Mutations in an antibody Fv directed at Rhodopseudomonas palustris acylphosphatase

The surface that this Fv covers on the acylphosphatase of Rhodopseudomonas palustris comprises one face of a helix, a loop near the C terminus and the strand that follows it. It presents acidic side chains, a hydrophobic patch and exposed backbone. All structures and outcomes described here are computed predictions, unsupported by any affinity measurement.

Target sequence: MSTTIRQVMVRGRVQGVGYRAWLAMTAEAQGLEGWVRNRRDGSVEALLAGRETVVAEMISRCRTGPSAAHVDEVIVEEAGQDALNLRYAGERFSILSTL

Starting Fv: VH: QVQLVQSGAEVKKPGASVKVSCKASGYTFTDYLIHWVRQAPGQGLEWMGRIYSKVDYRKYAPRLQDRVTMTRDTSTSTVYMELSSLRSEDTAVYYCARDDRERRTPLDVWGQGTTVTVSS VL: DVVMTQSPLSLPVTLGQPASISCKSSQSLLFSDGNTYLNWFQQRPGQSPRRLIYKASNRDSGVPDRFSGSGSGTDFTLKISRVEAEDVGVYYCMQSVQSSYTFGQGTRLEIK

Numbering is sequential along each chain and follows no antibody scheme. Binder residues are marked VH or VL, and unmarked residues belong to the target. Initially, VH R50, VH Y52 and VH R101 converge on E91, while VH Y57 and VH K59 engage E28. VH Y52, VH V55 and VH Y57 surround I95, and VL F31 lies along the loop from R87 to A89. Each round mutates the template, the best design so far, and is judged against it.

1. VH R104Q makes the modelled interaction stronger. In CDR-H3, the arginine hydrogen-bonds to the backbone of L86 and R87, whereas glutamine rests against Y88 and bonds to the backbone of A89. A shorter side chain without positive charge may better suit a loop that already carries R87. The mutation enters the template.

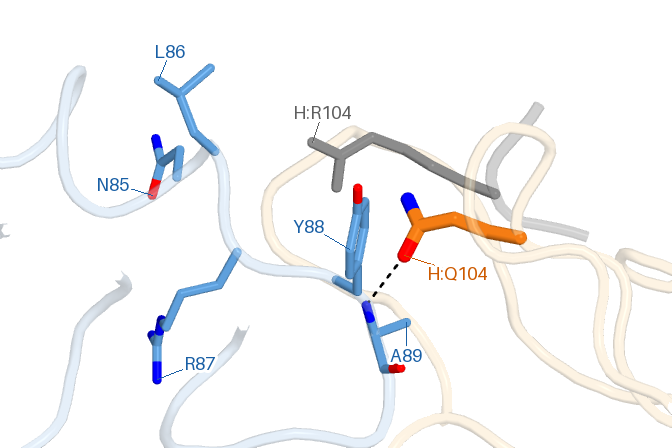
VH R104Q beside target residues N85 to A89, with the old side chain gray, the new one orange and the target blue. Throughout, dashed lines are the polar contacts of just the one model drawn; the text goes by what most predictions agree on, which may be fewer bonds.

2. With VL V97A+S99E, predicted affinity is higher. In CDR-L3, VL A97 keeps valine's backbone hydrogen bond to G90. Serine at VL 99 only grazes G90, but glutamate forms a salt bridge with R92, despite approaching the like-charged E28. The new ion pair is a plausible cause, although neither mutation is tested alone. Both are carried forward.

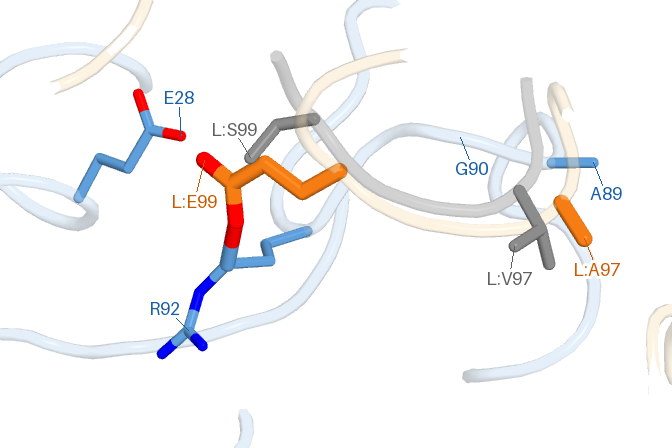
VL V97A+S99E with target E28, A89, G90 and R92.

3. VH D56V + VL Q98S is predicted to be harmful. Both positions are peripheral before and after, the first near A21 and the second near G90. Elsewhere, VH Y52 loses its bond to the I95 backbone, and both it and VH R101 stop packing against E91, suggesting an indirect cost. The template is unchanged.

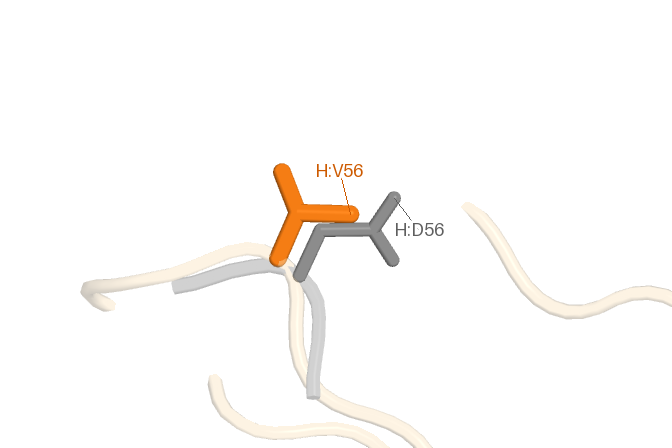
VH D56V, with no target residue near enough to be drawn.

4. VL S100A leaves predicted affinity about the same. Neither residue makes steady contact with the target from this CDR-L3 position, so the hydroxyl appears dispensable. VH R101 gives up its bond to the A89 backbone and its packing on E91 without evident penalty. The mutation is not kept.

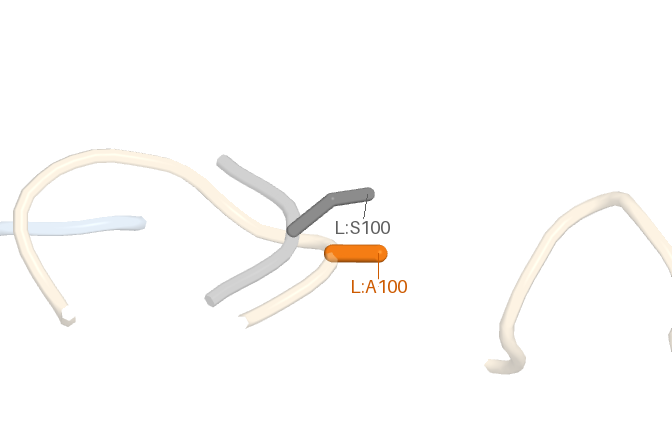
VL S100A, with no target residue within drawing distance.

5. The modelled interaction gets weaker with VH Y52F. This CDR-H2 tyrosine hydrogen-bonds to E91 and the I95 backbone while packing against both residues. Phenylalanine retains only the I95 packing, and VL S32 also loses its bond to N85. Since the rings differ by one hydroxyl, its hydrogen bonds probably account for the difference. Tyrosine stays.

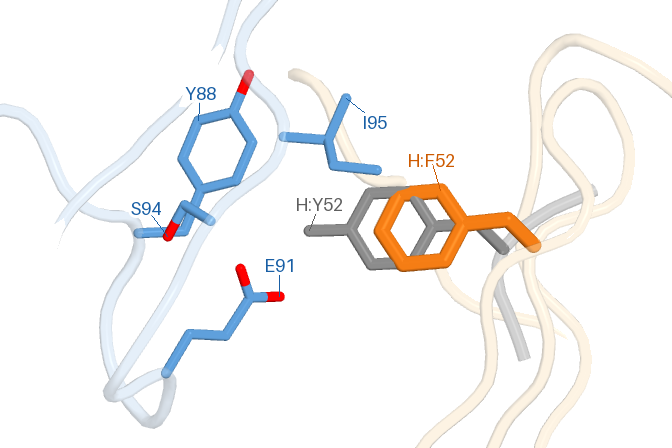
VH Y52F with target Y88, E91, S94 and I95.

6. VH K54D+R58P + VL D33N is predicted to be helpful. None of the original residues contacts the target steadily, and among the replacements only VH D54 brushes it, at R20. Neighbouring VH V55 gains packing on A21. Reversing a positive charge near R20 may help, and proline may stiffen CDR-H2, but the contacts single out no cause. All three join the template.

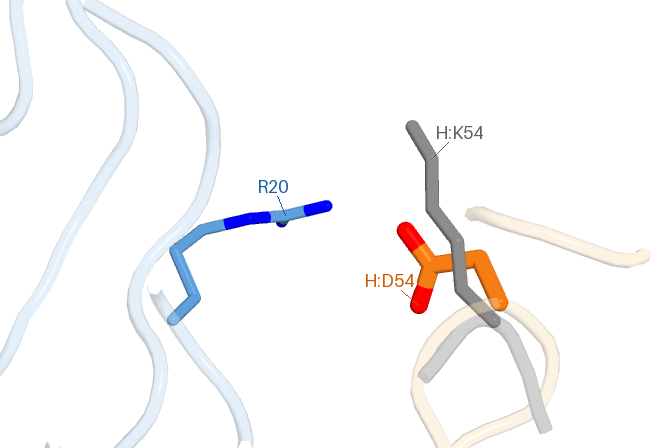
VH K54D with target R20.

7. VL N35D+S96L makes no appreciable difference to the modelled interaction. VL 35 stays out of contact, and leucine at VL 96, like serine, only skims A89 and G90. Contacts shift nearby, with VH R103 replacing VH Q104 at the A89 backbone, in what may be an even exchange. Neither mutation is retained.

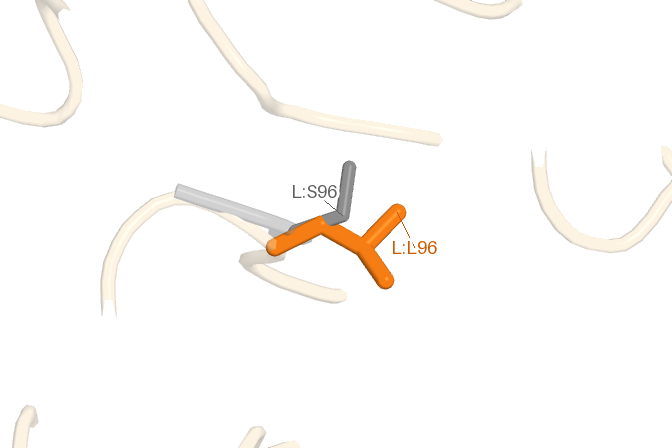
VL S96L, with no target residue close enough to appear.

8. Predicted affinity is much lower for VH Y52F + VL F31Y. VH 52 again loses both hydrogen bonds, and the salt bridge from VH R50 to E91 also disappears. In CDR-L1, VL Y31 adds Y88 packing and a bond to the R87 backbone, but VL S32 releases N85. Round 5 implicates the VH mutation, leaving the share of the VL mutation uncertain. The pair is discarded.

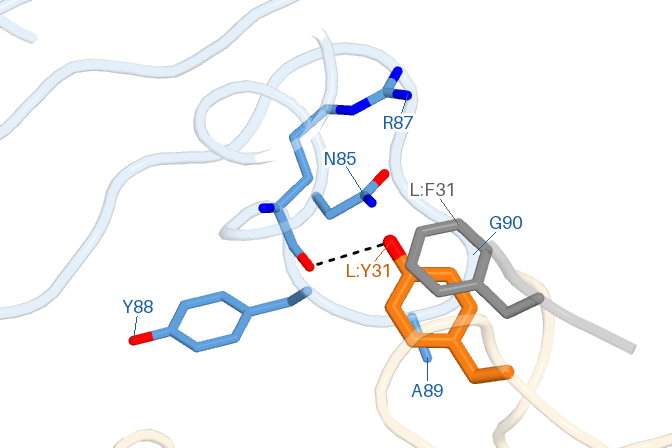
VL F31Y with target N85 and R87 to G90.

9. VH V55Y weakens the modelled interaction. Valine sits against both A21 and I95, whereas tyrosine keeps I95 but exchanges A21 for packing and a hydrogen bond with R20. The space between helix and strand seems to suit a small nonpolar group better than a large ring, even one that adds a polar contact. Valine remains.

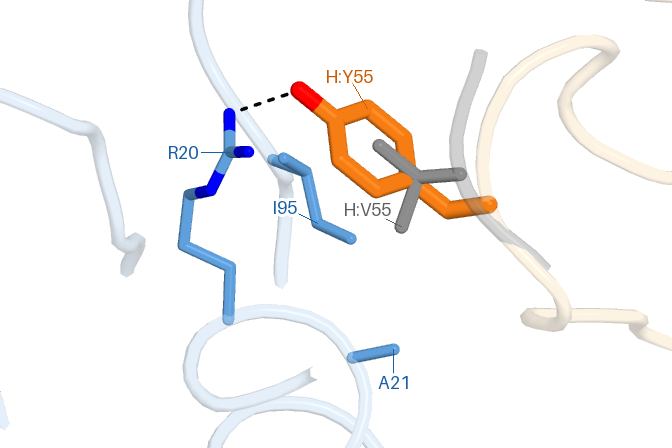
VH V55Y with target R20, A21 and I95.

10. VH V55A + VL Y37F is predicted to be harmless, though no improvement. Alanine only just reaches A21 and I95, and phenylalanine in CDR-L1 lies against A89 as tyrosine does. A smaller side chain thus appears tolerable at VH 55, and the VL Y37 hydroxyl seems unnecessary. The template stands.

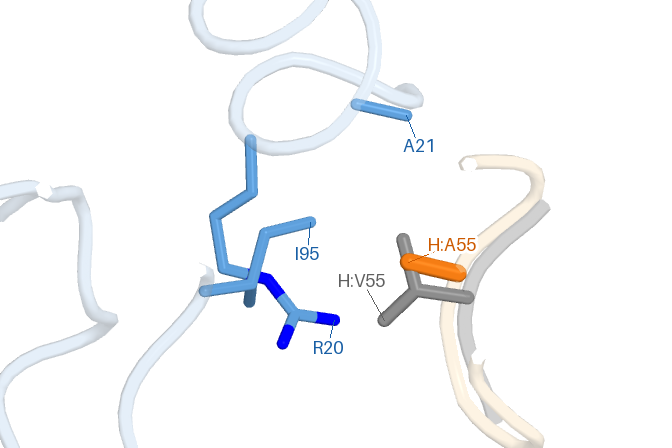
VH V55A beside target R20, A21 and I95.

11. With VH Q104D + VL S96F, predicted affinity is essentially unchanged. Aspartate preserves the bond to the A89 backbone and packs on A89 instead of Y88. VL F96 gains A89 packing and a backbone bond to G90, just as VL F31 and VL A97 lose those respective contacts. The loop apparently trades partners without net benefit, and neither mutation is adopted.

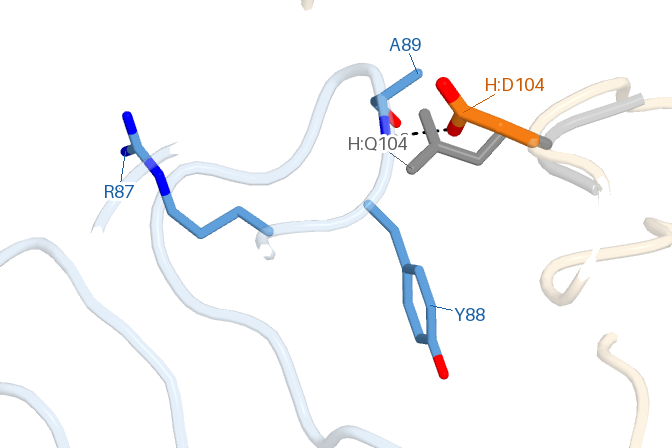
VH Q104D with target R87, Y88 and A89.

12. VL S96L alone is predicted to be neutral. Contact with A89 and G90 remains marginal. As in round 7, VH R103 bonds to the A89 backbone and VL Y101 meets G90, while VH E102 lets go of S97 and VH Q104 of Y88 and A89. The leucine therefore appears to drive this rearrangement. It is not carried forward.

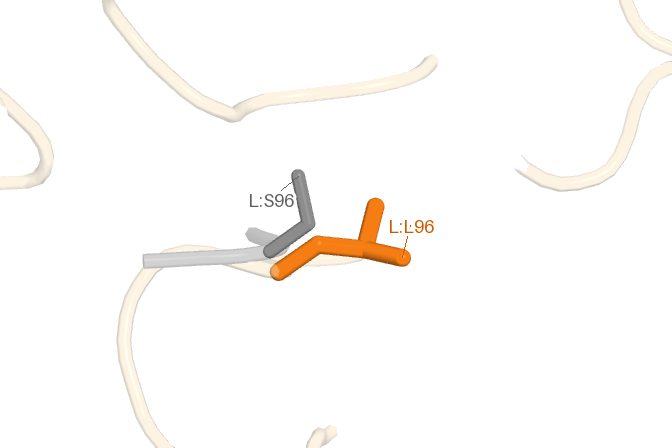
VL S96L, with no target residue in drawing range.

13. The modelled interaction gets much weaker with VH Y52E+Q104R + VL A97V. Glutamate at VH 52 forfeits the tyrosine's packing and hydrogen bonds and puts a negative charge beside E91. The other two mutations restore starting residues: VH R104 returns to the L86 and R87 backbone, and VL V97 keeps the G90 bond. Tyrosine loss and repulsion probably compound the reversal of round 1. None is kept.

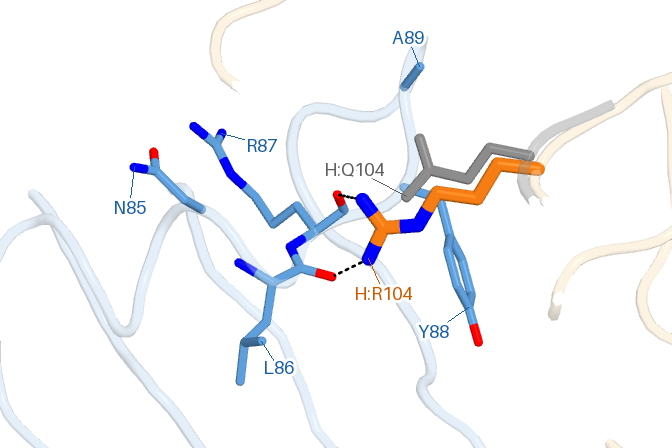
VH Q104R with target residues N85 to A89.

14. VH R50N+D54A is predicted to be very harmful. Asparagine, shorter and uncharged, makes no steady contact where arginine forms a salt bridge with E91. Alanine loses the aspartate's glancing contact with R20. The missing salt bridge is the likelier explanation, although the two effects are not separated. The template is retained.

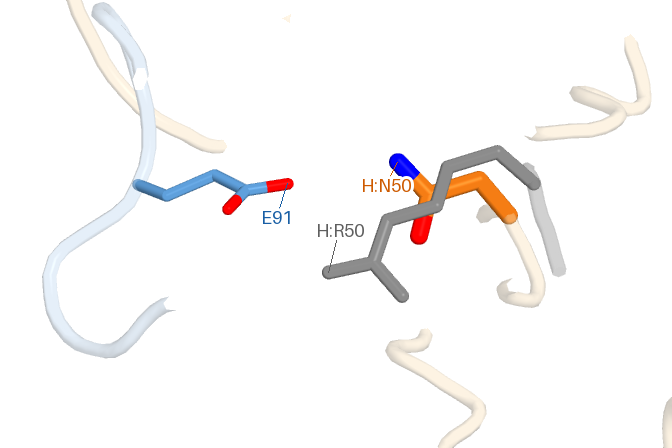
VH R50N with target E91.

15. VH D54Y + VL F31W lowers predicted affinity. Both rings add contacts, tyrosine packing on I95 and bonding to its backbone, and tryptophan spreading from A89 across R87 to G90. However, VH V55 leaves A21, VH Q104 leaves Y88 and VL A97 loses its G90 bond. The added bulk may displace well-seated neighbours. Both mutations are dropped.

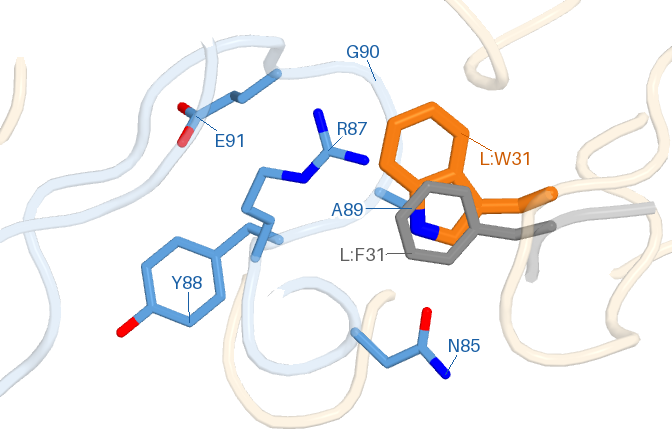
VL F31W with target N85 and R87 to E91.

16. For VH V55N + VL Q98T, the modelled interaction is weaker. Asparagine holds on to I95 but loses A21, while threonine, like glutamine, scarcely meets G90. A polar amide is plausibly a poor match for the two nonpolar target residues, though a cost at VL 98 cannot be excluded. The template is left as it is.

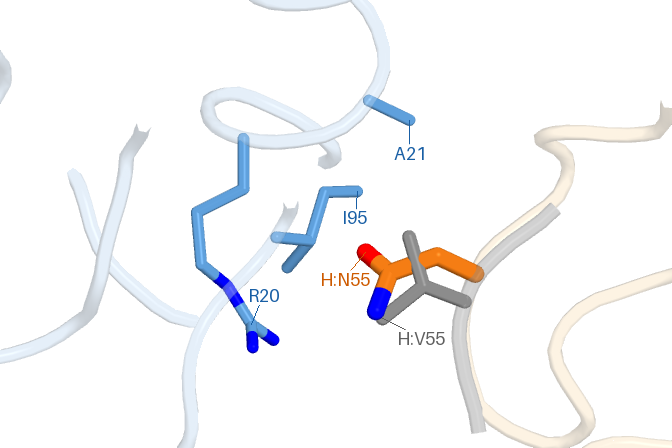
VH V55N near target R20, A21 and I95.

17. Predicted affinity is lower with VH R50Q+V55T + VL F31L. Glutamine reduces the E91 salt bridge to a hydrogen bond. Threonine still packs against A21 and I95, and leucine against A89. With that packing conserved, the lost charge is the most likely cause, consistent with round 14 but again not isolated. These mutations are set aside.

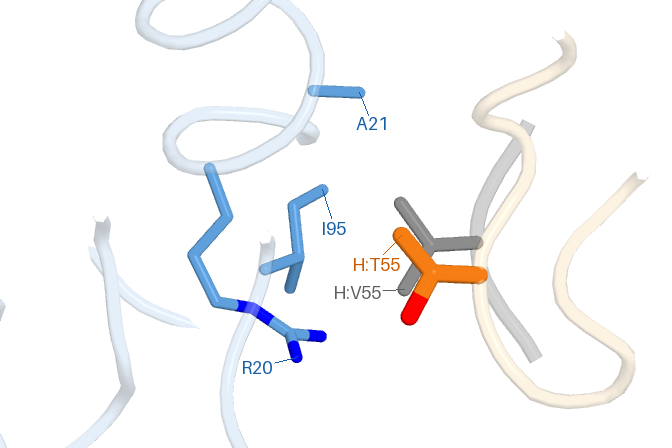
VH V55T with target R20, A21 and I95.

18. VH K59P + VL S32Y greatly weakens the modelled interaction. Proline removes the salt bridge to E28 and may distort CDR-H2, since VH Y57 also loses its bond to the F93 backbone. Tyrosine replaces the serine's hydrogen bond to N85 with packing alone. Either mutation could contribute, and neither is adopted.

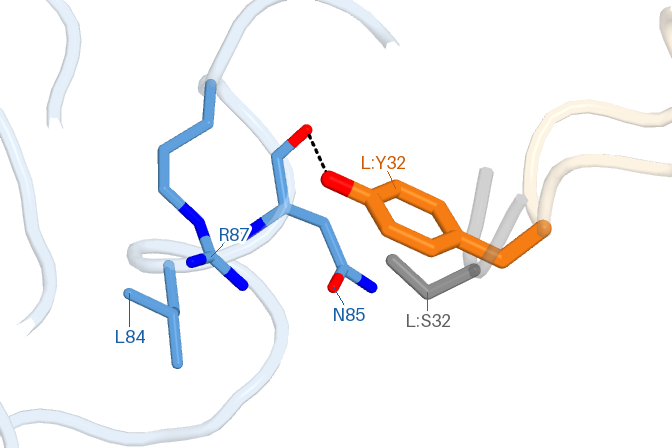
VL S32Y with target L84, N85 and R87.

The best design is the template established in round 6. It carries VH K54D+R58P+R104Q and VL D33N+V97A+S99E, its predicted affinity is much higher than that of the starting Fv, and its interface is modelled with confidence.

Final Fv: VH: QVQLVQSGAEVKKPGASVKVSCKASGYTFTDYLIHWVRQAPGQGLEWMGRIYSDVDYPKYAPRLQDRVTMTRDTSTSTVYMELSSLRSEDTAVYYCARDDRERQTPLDVWGQGTTVTVSS VL: DVVMTQSPLSLPVTLGQPASISCKSSQSLLFSNGNTYLNWFQQRPGQSPRRLIYKASNRDSGVPDRFSGSGSGTDFTLKISRVEAEDVGVYYCMQSAQESYTFGQGTRLEIK

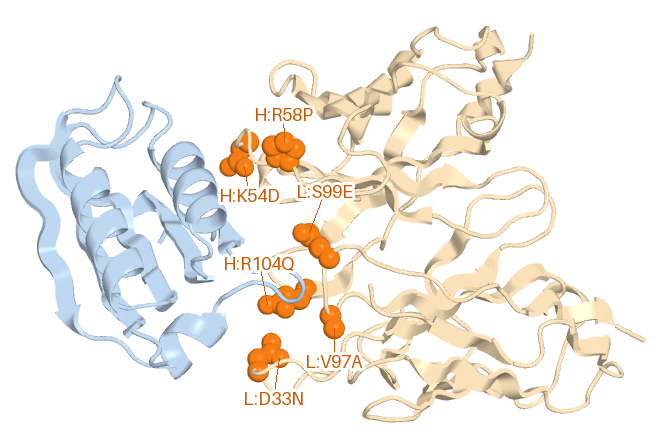
The final complex, with the target pale blue, the binder pale orange and side chains that differ from the start as orange spheres.

Against this target, the predictions favor an interface built on CDR-H2. E91 is best served by arginine at VH 50 and tyrosine at VH 52, whose ring meets Y88 and I95 while its hydroxyl supplies hydrogen bonds. E28 pairs with lysine at VH 59 and with VH Y57, which also covers A24, M25, F93 and I95 but is never varied. A small nonpolar residue suits VH 55, between A21 and I95, and aspartate is compatible with VH 54, near R20.

Along the target loop, the models prefer glutamine to arginine at VH 104, with aspartate apparently tolerated. They also favor alanine at VL 97 together with glutamate at VL 99; both finally bond to the G90 backbone, and the R92 salt bridge does not persist. Serine at VL 32 supplies a bond to N85, and rings at VL 31 and VL 37 flank A89. The predictions argue against removing the positive charges facing E91 and E28, replacing VH Y52 with phenylalanine or an acid, and enlarging side chains merely to add contacts.